Minibinder mutants against an Enterococcus DUF4352 domain-containing protein

Target sequence: MDRAEYSANFSEDWNGLTTNINKVVIVELSDDEIEMQGLENKYDVQVYFEITNNSDMDFDTYPDQATMVVEGQQIEAEMFLSDSIGGEILSGVTKEGIVTFSVPKIEDVSNVSNIRLKWSASYDIENYDEDNYKDFDVTFDLTK

Starting binder, 77 residues: MRSRFEIFVENAREFAAQLKDPEARREINELLKRLAAAVEAFKNSDDPEARKLYIKEIGRLIKRIKAVYFEAMKREQ

Backbone model:
Amino acid sequence: MDRAEYSANFSEDWNGLTTNINKVVIVELSDDEIEMQGLENKYDVQVYFEITNNSDMDFDTYPDQATMVVEGQQIEAEMFLSDSIGGEILSGVTKEGIVTFSVPKIEDVSNVSNIRLKWSASYDIENYDEDNYKDFDVTFDLTK
Amino acid sequence: MRSRFEIFVENAREFAAQLKDPEARREINELLKRLAAAVEAFKNSDDPEARKLYIKEIGRLIKRIKAVYFEAMKREQ
């Protein structure tokens, strides 16, 4: 089993909803883990989110349902292997946790330069006159 | 550190508890009991043929738990 830990320096504020990704861990699963769980995907990519609602509004956001692109592969987050950080984020609340992606192939877990992630957030969706929906689509560098 | 398997079980219990359908909750909890037993049997077996059967059973149970959950969620949406 091979493992690499990366720093990521992603931070974005949208109307007082601050999303940070500071760490990504990539793990090559052991042969026993693959065999026992009947997996075709040999790698886990673990993305560490911290989401803070600094506003007076309540947000919905779904990083635990994100889509990742890594080494040309499009992978949906694996909810059963992720922390439950999605859904409603009430005013003043911080949620943090790991979103896990089960990835078929990583060429070298120690040599991954970037990933792309897509997820969404929204607030006050009954107000049709507001631009109250954000489709995050970000690519960020991984450094050691 | 929780194993990948322990994380799956913990999340499945939490997700099942949030379902409104009591039949789905009961089915997932029964499947989780069988899953725990299969994993324990695998860990304690030194017979290669038995281990292969346990691996297949474990995989089948994981897939079934997810299917029961998502089918129930679709009905509740």

The target site combined a helical stretch around E35, M36 and Q37 with a loop running from M79 to S84. Binder helix 1 lay along that loop, and helices 2 and 3 met target M36, with the far end of helix 3 reaching M79 and F80. All structures and binding outcomes here are computational predictions, and none was measured. Each mutant carried a binder mutation and was compared with the incumbent, the best design up to that point.

1. F15W enlarged a helix 1 ring that rested on target M79 and F80. Predicted binding was weaker. The tryptophan touched M79 and S84 and hydrogen-bonded to the M79 backbone, but left F80. The new bond apparently did not repay the lost aromatic contact.

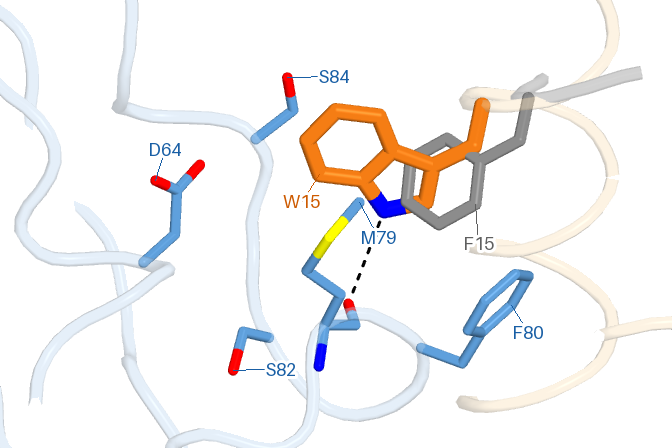
F15W near target M79, F80 and S84, with the old side chain gray, the new one orange and target residues blue. Each close-up shows one of several predicted models, with close polar atoms joined by dashes; the text counts only contacts that most of the models share.

2. K56R exchanged positive residues at a helix 3 position with no persistent target contact. The mutation was predicted to be harmless. Arginine also stayed clear of the target, which probably explains the tie, although binder N11 gained a hydrogen bond to the target M79 backbone.

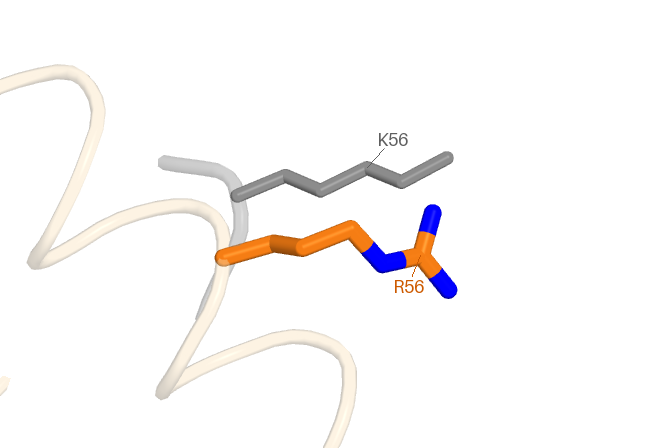
K56R, with no target residue close enough to draw.

3. A12Y put a large ring in place of a helix 1 methyl group that lay against target F80. The mutant underperformed badly in silico. No reliable bound arrangement emerged, so crowding of F80 is only a plausible guess at the cause.

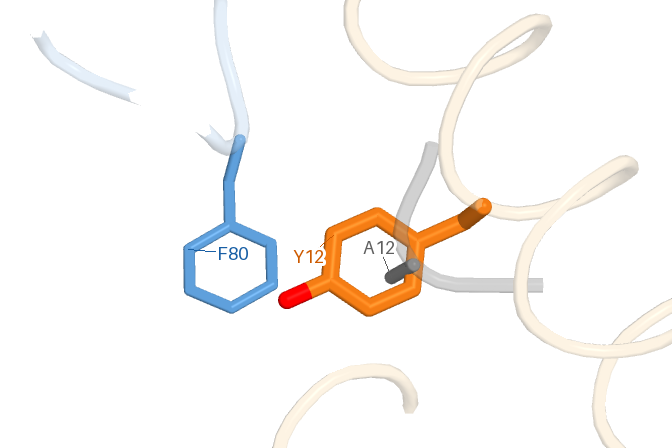
A12Y beside target F80.

4. A12D gave that same alanine, next to target F80, a negative charge. It was expected to reduce affinity. Aspartate still touched F80, but binder N11 no longer rested on the ring, and binder K66 lost its salt bridge to target E78. A carboxylate is probably a poor neighbor for this nonpolar surface.

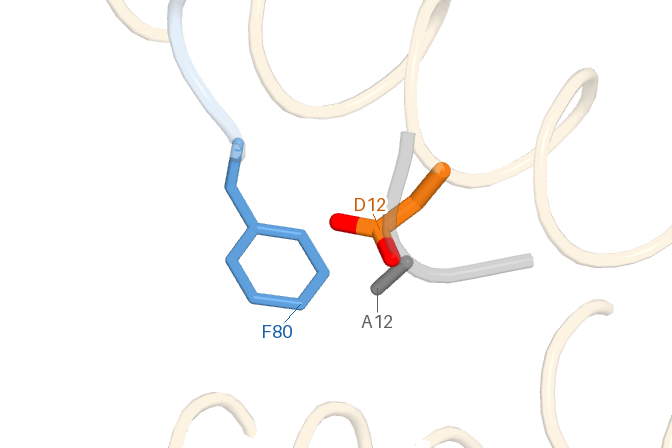
A12D beside target F80.

5. F8I replaced a helix 1 ring touching target F80 with a branched aliphatic side chain. The result was a large predicted loss. Isoleucine reached F80 and L81, and binder F15 and Q18 picked up target S84, but binder Y69 left F80 and binder I55 left target E35. The flat ring may have seated the binder in a way that hydrophobicity alone could not.

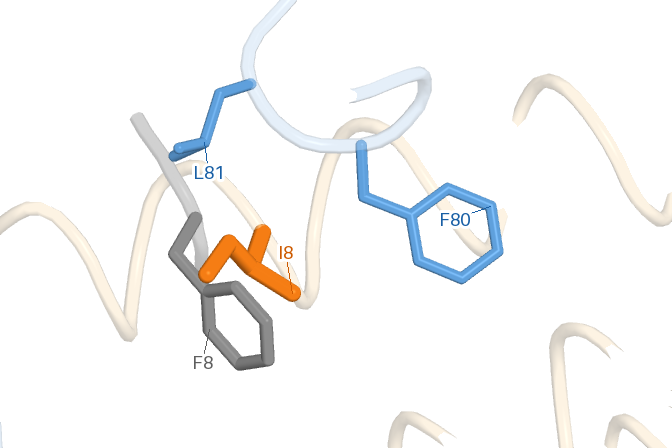
F8I with target F80 and L81.

6. F5L shortened a helix 1 side chain that only grazed target Q37. Predicted binding was stronger, and the mutant became the incumbent. Leucine grazed Q37 just as lightly, so the contacts did not explain the gain. It may have suited the helix or its neighbors better.

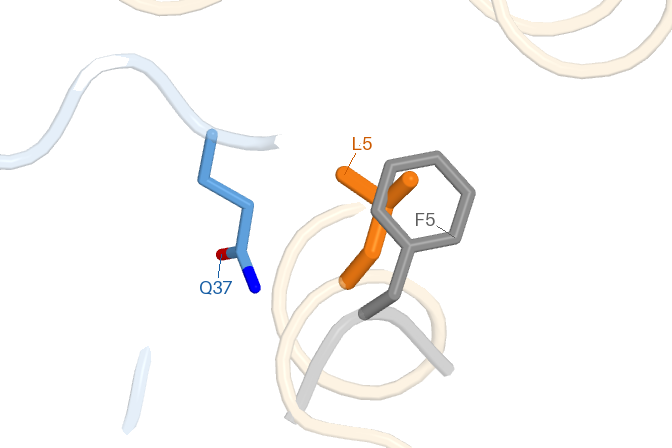
F5L near target Q37.

7. F15S swapped the ring lying on target M79 and F80 for a small polar group. This was predicted to be very harmful. Serine touched only F80, and binder F70 lost its own contact with that residue. Taken with F15W, this suggested that phenylalanine was well sized to cover both target side chains.

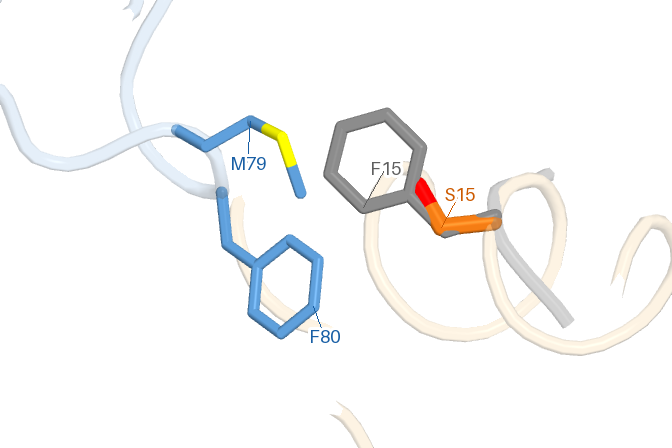
F15S with target M79 and F80.

8. N11Y replaced a helix 1 asparagine that touched target F80 and hydrogen-bonded to the backbone of F80 and S82. Predicted binding was far weaker. The mutant could not be placed on the target with confidence. Tyrosine probably could not reproduce the compact amide's bonds or fit so close to the loop.

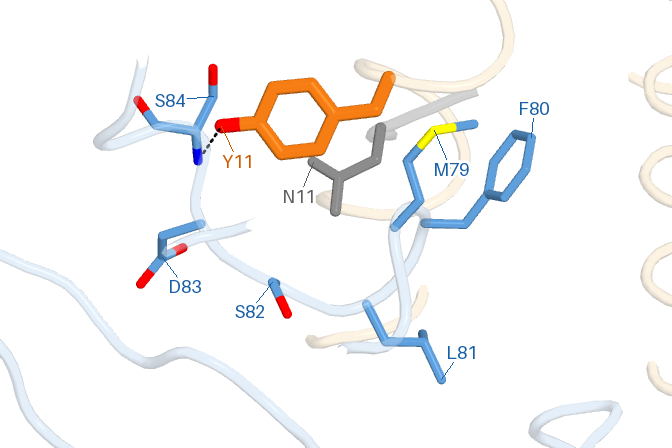
N11Y along the target loop from M79 to S84.

9. I62Q made a helix 3 residue polar where it brushed target Q37. Expected affinity was about the same. Glutamine lay against Q37 and hydrogen-bonded to the target M36 backbone, while binder R4 left target L29. The new bond may merely have offset the cost of enclosing a polar group, and isoleucine stayed.

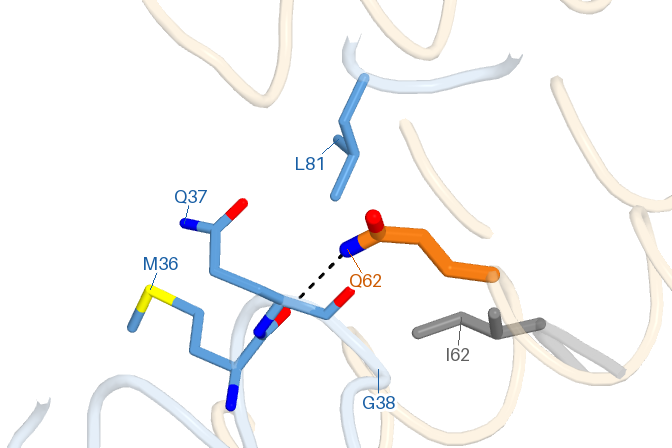
I62Q with target M36, Q37, G38 and L81.

10. L5A trimmed the incumbent's leucine, which made only slight contact with target Q37. The mutant fell far behind in silico. Alanine still skimmed Q37, but binder R4 lost its hydrogen bond to it. Since leucine outperformed both phenylalanine and alanine, a medium-sized side chain may support this corner of the interface indirectly.

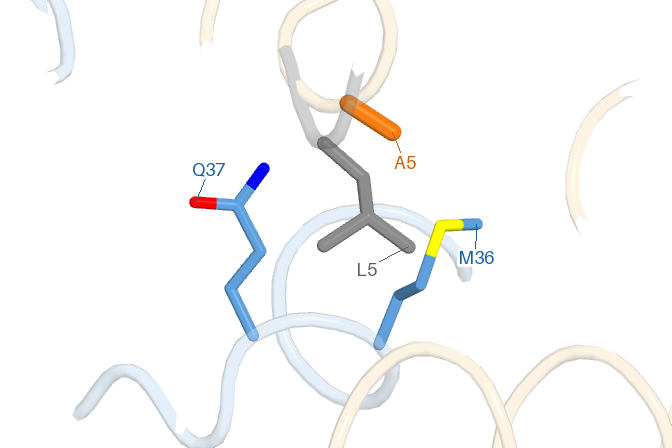
L5A near target M36 and Q37.

11. I62V removed one carbon from the isoleucine at the edge of target Q37. There was no clear predicted gain or loss. Valine and binder K63 met target G38 and binder L5 reached target M36, while binder R4 left target L29 and L81. These shifts may have balanced out, and the incumbent was kept.

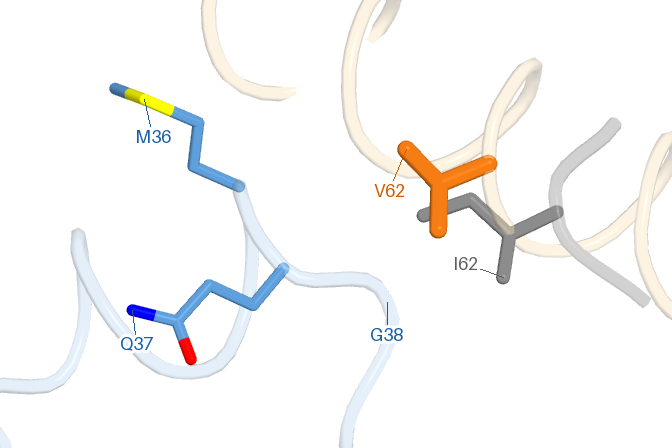
I62V with target M36, Q37 and G38.

12. R4L removed a helix 1 arginine that lay against target L29, Q37 and L81, hydrogen-bonded to Q37 and formed a salt bridge with target D44. The mutation was expected to enhance affinity, and it joined F5L in the incumbent. Leucine made only glancing contact with target Q37, D44, Q46, L81 and T100. Elsewhere, binder I7 gained target S82, F8 gained L81 and K63 gained G38, although binder K66 lost its salt bridge to E78. A shorter, uncharged residue may have let helix 1 settle against the loop, outweighing the lost polar bonds.

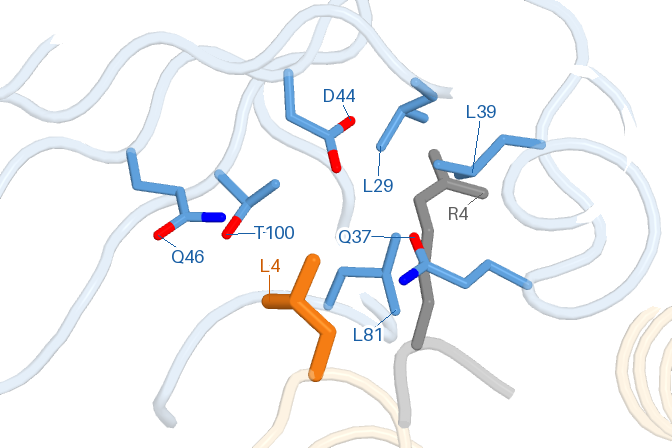
R4L among target L29, Q37, D44, Q46, L81 and T100.

13. F8H put a smaller, polar ring where phenylalanine now touched target F80 and L81. The mutant underperformed in silico. Histidine kept both contacts and hydrogen-bonded to target Q37, but binder I7 left target S82. Together with F8I, this suggested a need for a ring that is also nonpolar.

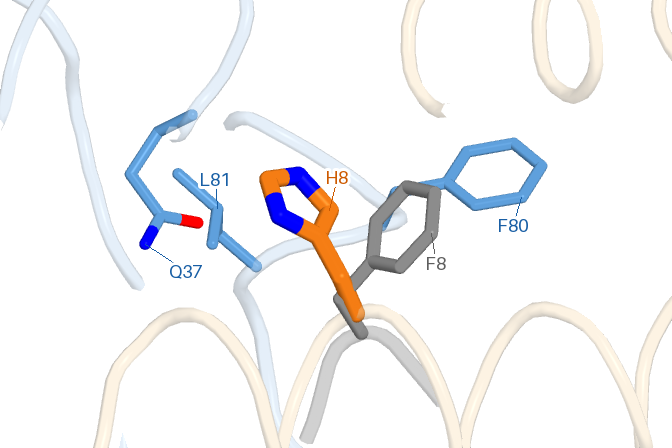
F8H with target Q37, F80 and L81.

14. A37E added a charge on helix 2, where alanine had no lasting contact with the target. Predicted binding was essentially unchanged. Glutamate made no lasting contact either, the likely reason for the tie, and it was not retained.

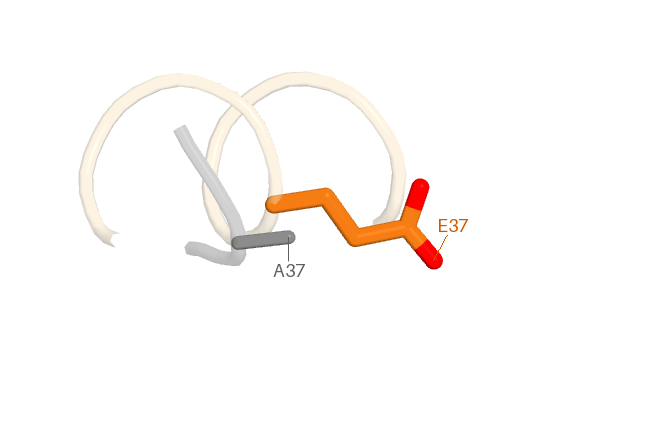
A37E, with no target residue within drawing range.

15. I55R introduced a positive charge on helix 3, where isoleucine sat against target D32, E35 and M36. The result was a predicted loss. Arginine formed a salt bridge with D32 and kept M36, but lost E35. An exposed ion pair was probably worth less than the isoleucine's snug fit, even beside acidic residues.

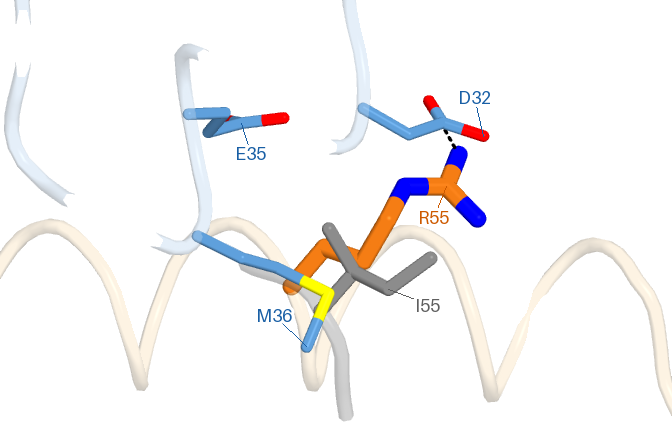
I55R with target D32, E35 and M36.

16. G59I added a branched side chain where helix 3 passed lightly over target E35 and M36. It was expected to reduce affinity sharply. Isoleucine met target G38, and binder K63 and K66 formed salt bridges with target E40 and E78, respectively. However, binder I55 left target D32, I7 left S82 and K63 left G38. The bulk probably displaced a helix that glycine had allowed to sit close.

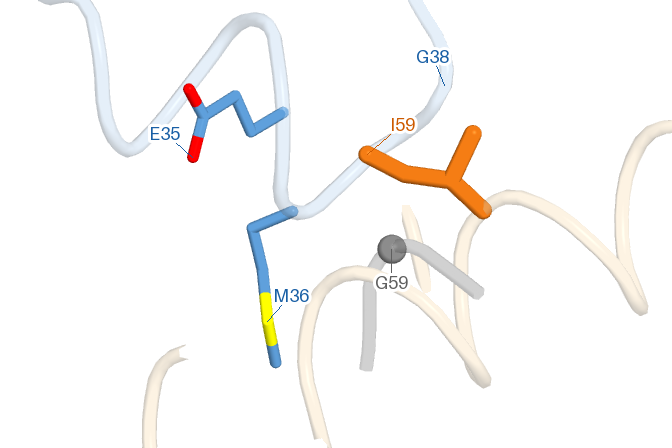
G59I with target E35, M36 and G38.

17. I62Q was tried again, now with R4L present and the isoleucine resting on target Q37. It was predicted to be harmless, with no clear benefit. Glutamine again touched Q37 and hydrogen-bonded to the target M36 backbone. The position appeared to tolerate polar and aliphatic residues alike, and isoleucine remained.

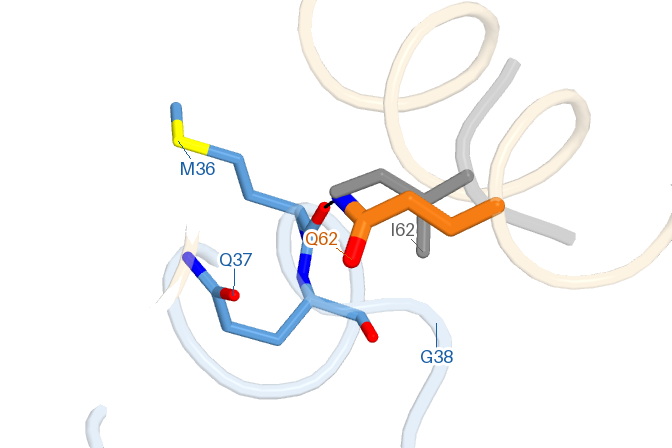
I62Q beside target M36, Q37 and G38.

18. E14Q neutralized a helix 1 residue that only just reached target S84. The mutant tied with the incumbent in silico and was not kept. Glutamine made the same faint contact, suggesting that charge mattered little at this edge.

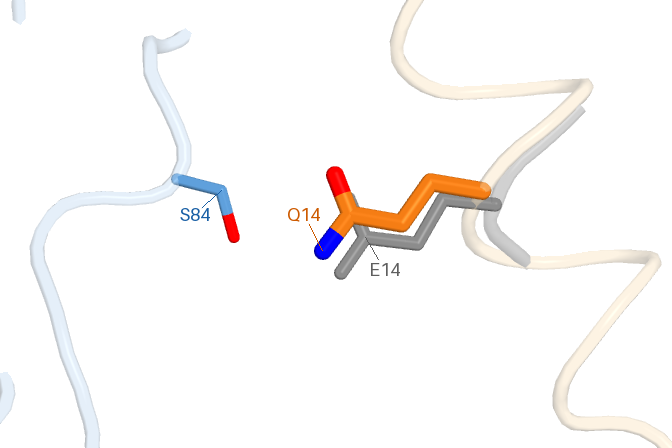
E14Q near target S84.

19. A12F placed a nonpolar ring where alanine met target F80. Predicted binding was much weaker. Phenylalanine touched F80, but binder N11 lost its contact with that ring and binder Y69 left target M79. With tyrosine and aspartate also predicted to be harmful, the likeliest reading was that this spot had room for little more than a methyl group.

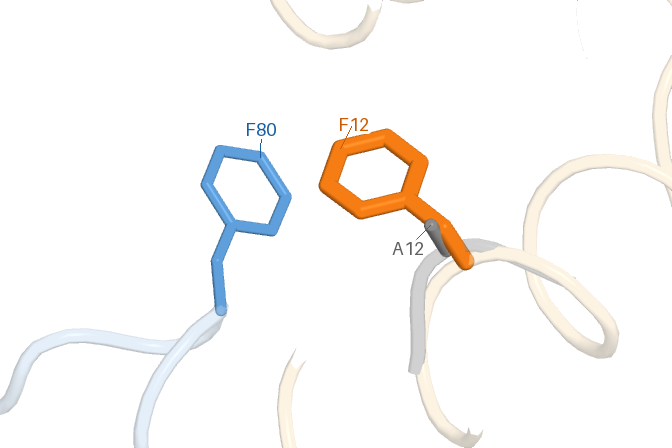
A12F against target F80.

The best design was R4L+F5L. It outperformed the starting binder in silico, and its interface was modelled with confidence.

Final sequence: MRSLLEIFVENAREFAAQLKDPEARREINELLKRLAAAVEAFKNSDDPEARKLYIKEIGRLIKRIKAVYFEAMKREQ

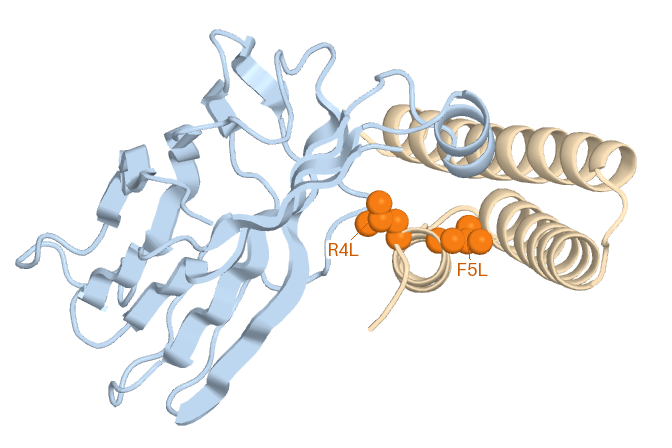
The final complex, with the target pale blue, the binder pale orange and the side chains that differ from the start as orange spheres.

The predictions favored a close, mostly nonpolar enclosure of target M79, F80 and L81. On the binder, this meant phenylalanine at 8 and 15, alanine at 12, and asparagine at 11 to hydrogen-bond with the loop backbone. Binder I7, K66, Y69 and F70 completed that surface but were not varied. At the target helix, the predictions favored isoleucine at 55 and glycine at 59, with the untested binder F42 and I58 also covering target M36. Leucine was preferred at 4 and 5, although neither touched the target much. Binder positions 14, 37, 56 and 62 tolerated the substitutions tried.

The predictions argued against bulk at binder positions 11, 12 and 59, charge at 12, and small residues at 5 and 15. They also disfavored trading a well-fitted nonpolar side chain for a new hydrogen bond or salt bridge, as at 8, 15 and 55.